# Fitting a nanobody to a YbjN domain

How does a binder cover an oily patch that is bordered by charges and backbone polar groups? Burying hydrocarbon is generally favorable, but a polar group stripped of water needs a new partner. This site on a YbjN domain-containing protein from Aureispira presents both demands.

Target: MIIKKISRYFQRIGIDYITDPDRQALSFDVKTPEGEWQCLVLVGNKTKDCTTKMHSGVGLYSTHPMKVPSTLRNQMAIFLMCLNSDRVFGNFELDPDSGDLHFKTYIDFENRSFSEKTVERNLLINISIMEQHLQKITTMINCA

Starting nanobody: EVQLVESGGGLVQAGGSLRLSCVASGIDIEDNYMAWYRQPPGNERDWVATILGEYTAEADSVKGRFTVSRDNAKNTLYLQMNSLEPEDTATYYCWDFQSQIWGQGTLVTVSS

All structures and binding outcomes here are computed predictions, not measurements. Numbering runs sequentially along each chain, without an antibody scheme.

The binder's CDR2 lies against a target helix spanning K117 to H133, while CDR3 meets the target strand F28 to T32 and nearby loops. Every edit is made in the binder, and each mutant is built on and compared with the best design so far.

## D31Y and W95E

Problem: If we swap in D31Y and W95E, does the binder hold on any differently?

Solution: Yes, its predicted hold is far weaker. Originally, D31 in CDR1 forms a salt bridge with target R12, and W95 in CDR3 rests on target K31, T32 and P33. The mutant cannot be placed reliably, so losing the charge pair, the broad ring or both could be responsible. We keep the starting design.

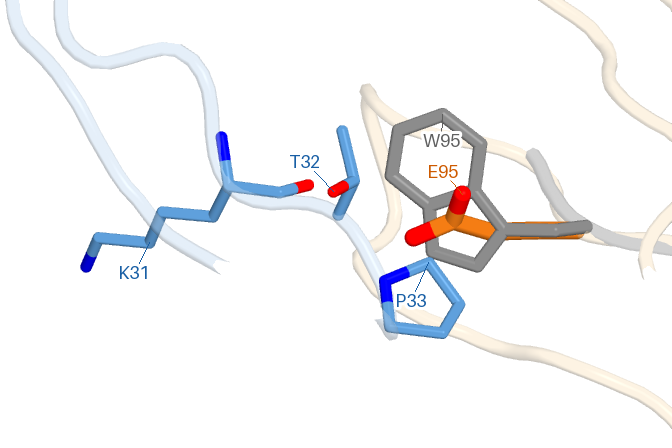
W95E is overlaid on the earlier pose, with the old side chain gray, the new one orange, and target K31, T32 and P33 blue. Here and below, any dashes link polar atoms that lie close in one sampled model; only those that persist from model to model count as bonds in the text.

## A57I

Problem: True or false: A57I would favor binding.

Solution: True, as modelled. In CDR2, A57 reaches only target L124, whereas isoleucine also reaches S128 and I129. Binder Y55 gains contact with target K117 too. The larger branched side chain probably buries more of the oily helix face. We carry A57I forward.

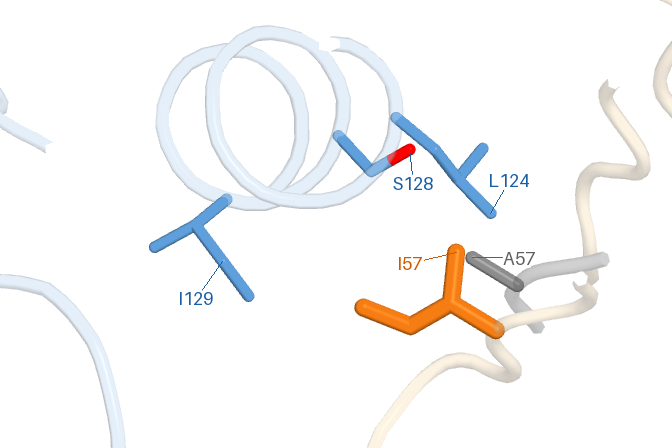
A57I is shown with target L124, S128 and I129.

## Y33F and I51S

Problem: Could Y33F with I51S cost the binder some grip?

Solution: Yes, the predicted grip loosens. Either ring at CDR1 position 33 covers target L124 and I127, and either residue at CDR2 position 51 only grazes L124. Binder Q98 loses target G14, but the contacts explain little. Serine may deprive CDR2 of internal hydrophobic support. We keep neither edit.

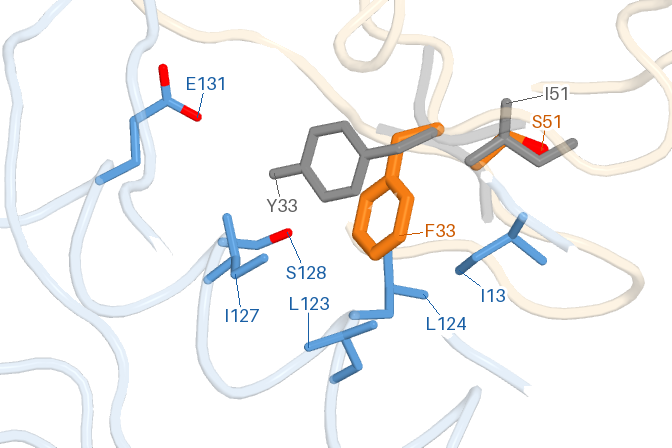
Y33F and I51S appear with target residues including L124, I127 and S128.

## T50S and Y55W

Problem: Does T50S with Y55W strengthen the binder's hold?

Solution: Yes, computed binding strengthens. Within CDR2, T50 presses against target L124, while the smaller serine just brushes L124 and S128. W55 keeps tyrosine's packing against target E120 and R121 and hydrogen bonds to the K117 backbone. The gain could reflect eased crowding, the new bond or both. Both edits go forward.

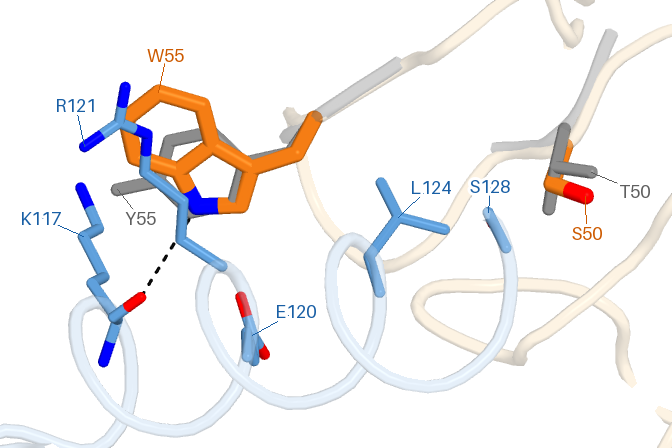
T50S and Y55W are shown with target K117, E120, R121, L124 and S128.

## W55M

Problem: If we swap in W55M, does the hold change?

Solution: Not really; it is predicted to be about the same. Methionine lies along target K117, E120 and R121 without the backbone hydrogen bond, and binder I57 loses target I129. Neither the ring nor its bond seems essential. W55 stays.

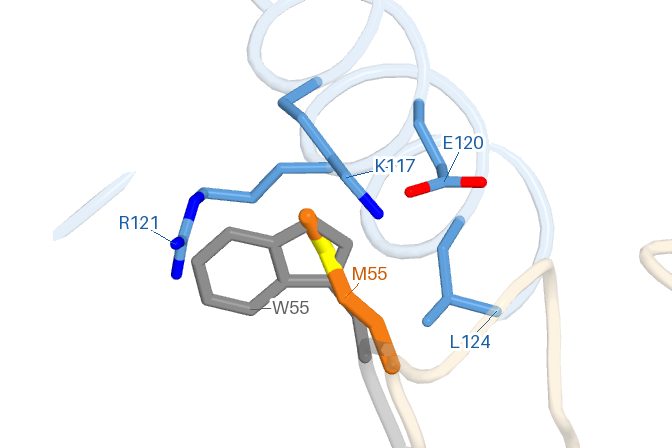
W55M appears with target K117, E120, R121 and L124.

## A59F

Problem: True or false: A59F would favor binding.

Solution: False; it strongly disfavors predicted binding. At the end of CDR2, A59 scarcely reaches target Q132. Phenylalanine packs against it, but binder D60 loses its backbone hydrogen bond to that glutamine, and binder I57 loses target I129. The bulky ring plausibly displaces its neighbors, so we keep A59.

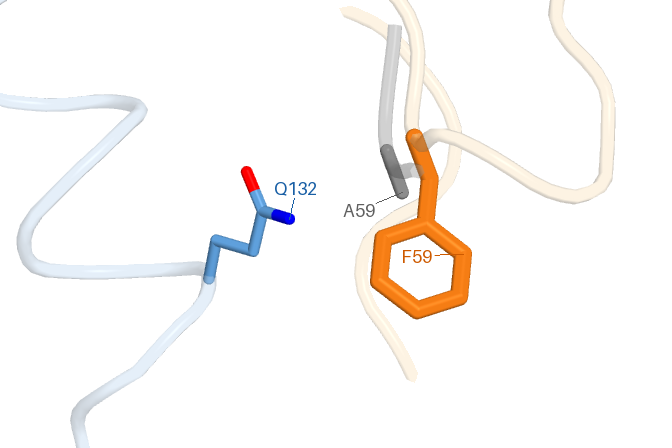
A59F is shown with target Q132.

## D31E

Problem: Could D31E cost the binder some grip?

Solution: No, the modelled grip stays much as before. In the best design so far, D31 only skims target I13. The longer glutamate forms a salt bridge with target R12 but also approaches the negative target E120, so attraction and repulsion may cancel. D31 stays.

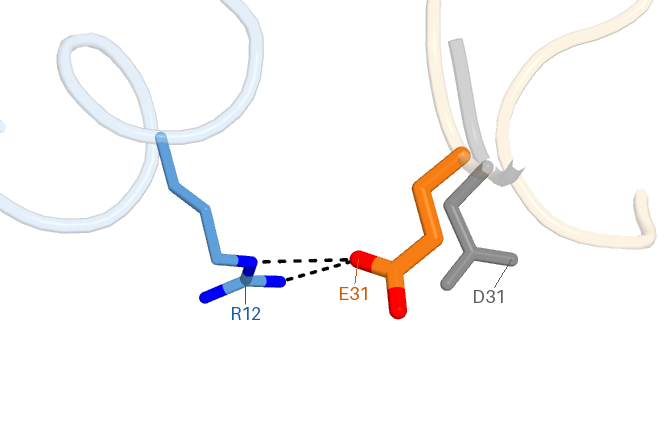
D31E appears with target R12.

## S50Y and L52W

Problem: Does S50Y with L52W strengthen the hold?

Solution: No, predicted binding gets far weaker. Unlike serine, Y50 packs against target L124, S128 and E131, hydrogen bonding to the last. W52 keeps leucine's contacts with target E120, L123 and L124, adds I13, I15 and I127, and bonds to Y9.

However, hydrogen bonds vanish between binder Y33 and target S128, and between binder W47 and target E34. Two large rings in CDR2 may win local contacts while unseating the wider interface. We discard both.

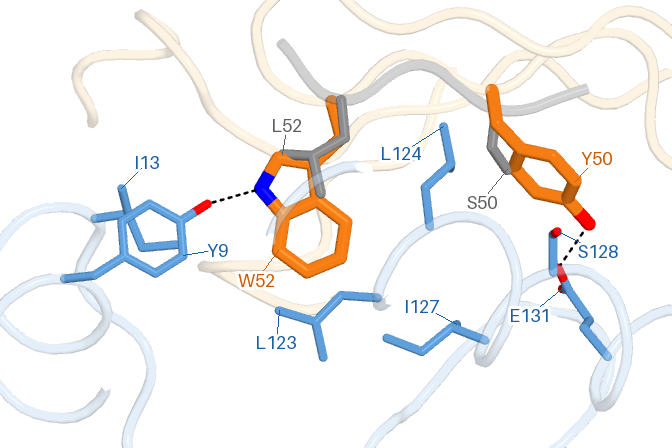
S50Y and L52W are shown with target Y9, I13, L123, L124, I127, S128 and E131.

## S50T and S99N

Problem: If we swap in S50T and S99N, does the binder hold on differently?

Solution: Yes, it loses much of its computed hold. Threonine restores packing against target L124, while CDR3 position 99 makes no lasting contact with either side chain. Binder D31 gains a salt bridge to target R12, binder Q98 trades target G14 for a bond to the I13 backbone, and binder Q100 stops packing against target K31. Crowding at 50 or a reshaped CDR3 could be the cause, but the contacts cannot settle it. Both serines stay.

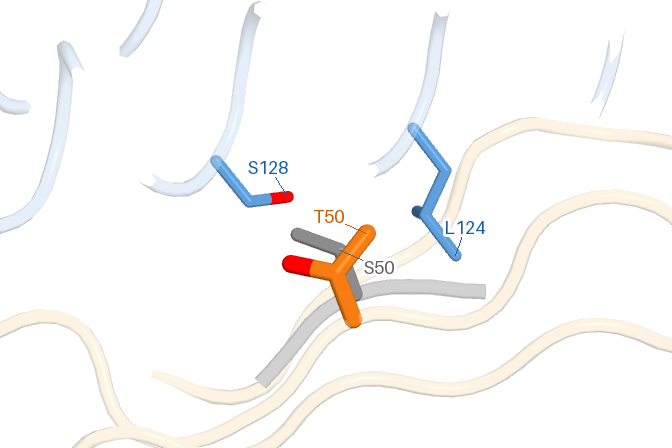
S50T appears with target L124 and S128.

## Y33F and F97Y

Problem: True or false: Y33F with F97Y would favor binding.

Solution: True, by prediction. F33 still covers target L124 and I127, giving up tyrosine's hydrogen bond to S128. In CDR3, F97Y exchanges packing against target I15, F28, V30 and I127 for a hydrogen bond to the D29 backbone. A hydroxyl may suit that strand's polar backbone, though neither edit is tested alone. We carry both forward.

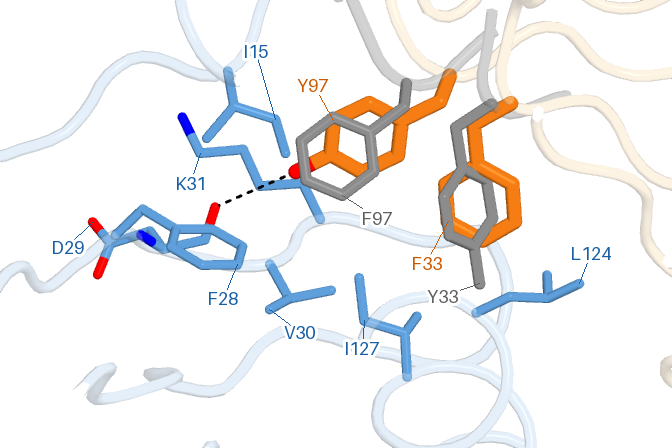
Y33F and F97Y are shown with target residues including F28, D29, V30, L124 and I127.

## F33W

Problem: Could F33W cost the binder some grip?

Solution: No, the expected grip is about unchanged. Tryptophan keeps target I127 but trades L124 for V30 and T32, while binder Y97 picks up target I15. One set of packing contacts apparently substitutes for another. F33 stays.

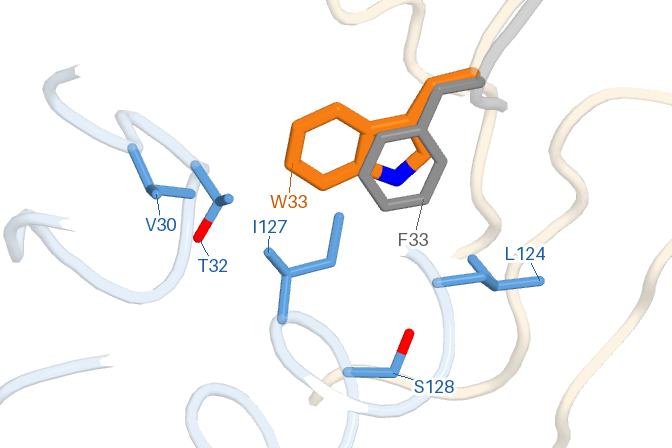
F33W appears with target V30, T32, L124, I127 and S128.

## L52I and Q98Y

Problem: Does L52I with Q98Y strengthen the hold?

Solution: No, modelled binding weakens. Isoleucine, which branches nearer the backbone, keeps target E120 and L124 but misses L123. In CDR3, Y98 touches target I13 instead of G14. Leucine's shape may fit the helix better, although the tyrosine could also be at fault. We keep neither edit.

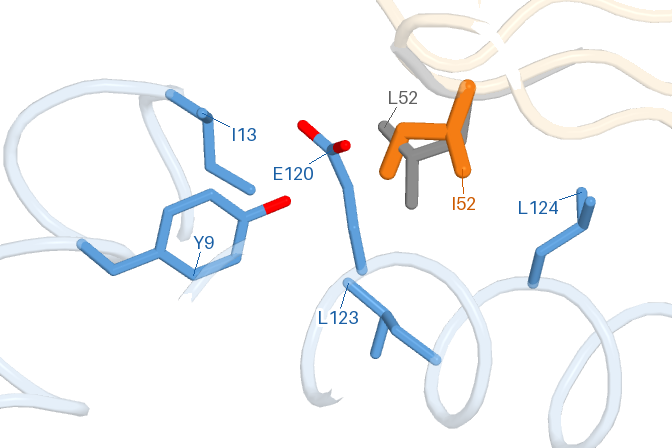
L52I is shown with target Y9, I13, E120, L123 and L124.

## I57S and Q100W

Problem: If we swap in I57S and Q100W, does the hold change?

Solution: Yes, the predicted hold falls sharply. I57 by now spans target L124, I125, S128 and I129, of which serine retains only L124. In CDR3, W100 leans on target K31 but loses glutamine's bond to its backbone, and binder Y97 loses its bond to target D29. Gains elsewhere, including binder Y97 against target V30, apparently cannot offset the exposed helix and missing strand bonds. We discard both edits.

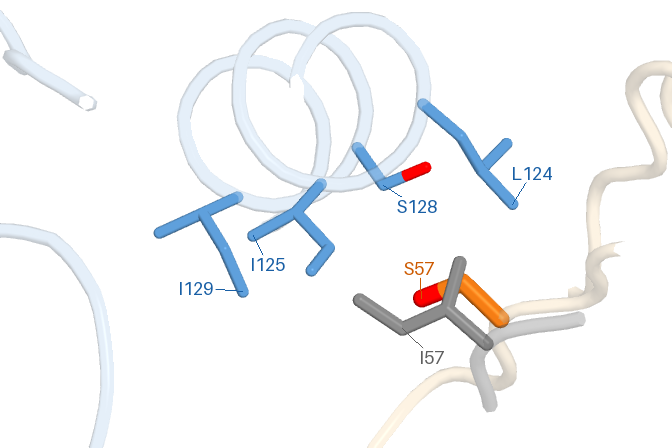
I57S appears with target L124, I125, S128 and I129.

## W55D

Problem: True or false: W55D would favor binding.

Solution: False; predicted binding is essentially unaffected. Aspartate still touches target E120 and R121, but loses the K117 backbone bond and brings a like charge near E120. Binder Q98 also loses target G14. A new backbone hydrogen bond between binder T56 and target R121 may compensate. W55 stays.

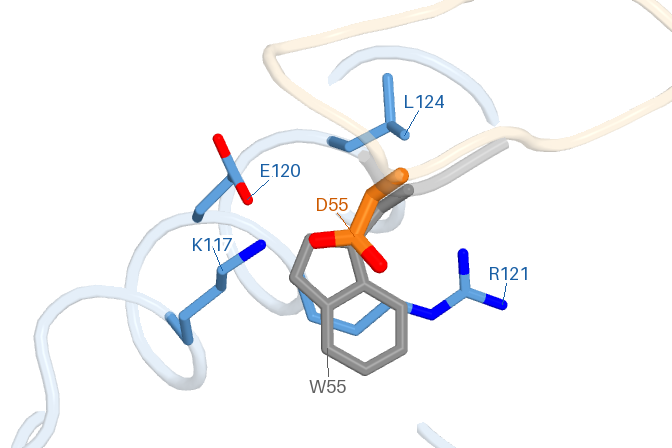
W55D is shown with target K117, E120, R121 and L124.

## G53A

Problem: Could G53A cost the binder some grip?

Solution: No, the computed grip stays roughly level. Alanine's methyl turns a glancing CDR2 contact with target E120 into packing, while binder Y97 loses its bond to target D29. These changes may offset each other. G53 stays.

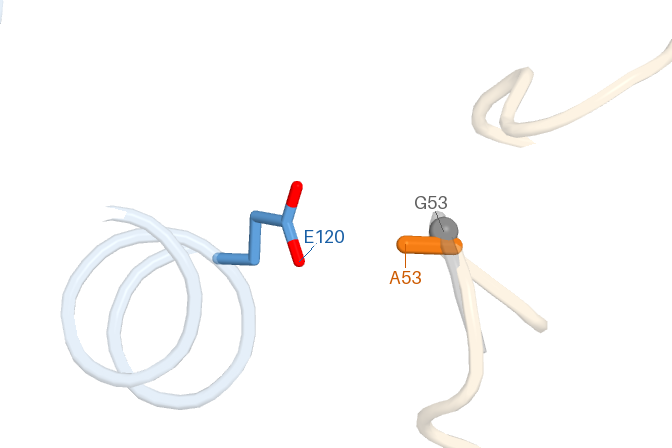
G53A appears with target E120.

## What this target wants

The best design overall carries Y33F, T50S, Y55W, I57 from A57I, and F97Y. It is predicted to bind far better than the start, with a confidently modelled interface.

Final nanobody: EVQLVESGGGLVQAGGSLRLSCVASGIDIEDNFMAWYRQPPGNERDWVASILGEWTIEADSVKGRFTVSRDNAKNTLYLQMNSLEPEDTATYYCWDYQSQIWGQGTLVTVSS

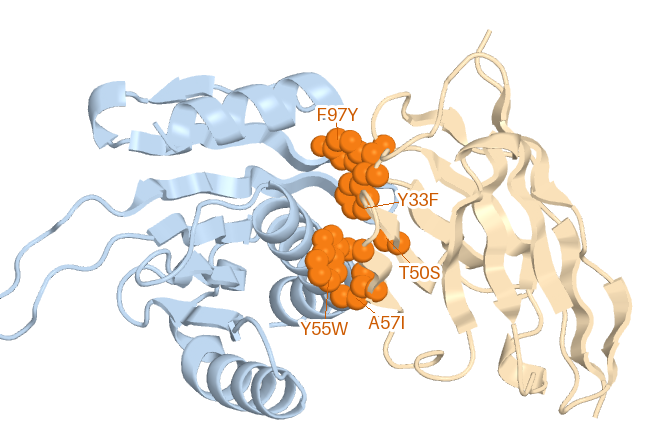
The final complex shows the target in pale blue and the binder in pale orange, with side chains that differ from the start as orange spheres.

The predictions favor hydrophobic side chains that fit the helix around target L124. Isoleucine at binder 57 has the clearest support, since it helps as a single edit. It is joined by leucine at 52 and an aromatic ring at 33, where phenylalanine and tryptophan do equally well. Small serine appears preferable at 50, though that evidence comes from paired edits.

Along the strand, the favored design offers hydrogen bonds from binder Y97 and Q100 to the target backbone, while binder W95 covers target K31 to P33. Framework Y37, W47, D60 and W102 and the salt bridge from binder E54 to target K117 also contribute contacts, but are untested.

Binder 55 tolerates aromatic, flexible or acidic side chains, and conservative edits at 31 and 53 change little. The predictions disfavor a bulky ring at 59 and large rings at 50 and 52 together, as well as the pairs that remove W95 or put serine at 51 or 57. Added contacts appear to be of little use when they disturb the fit elsewhere.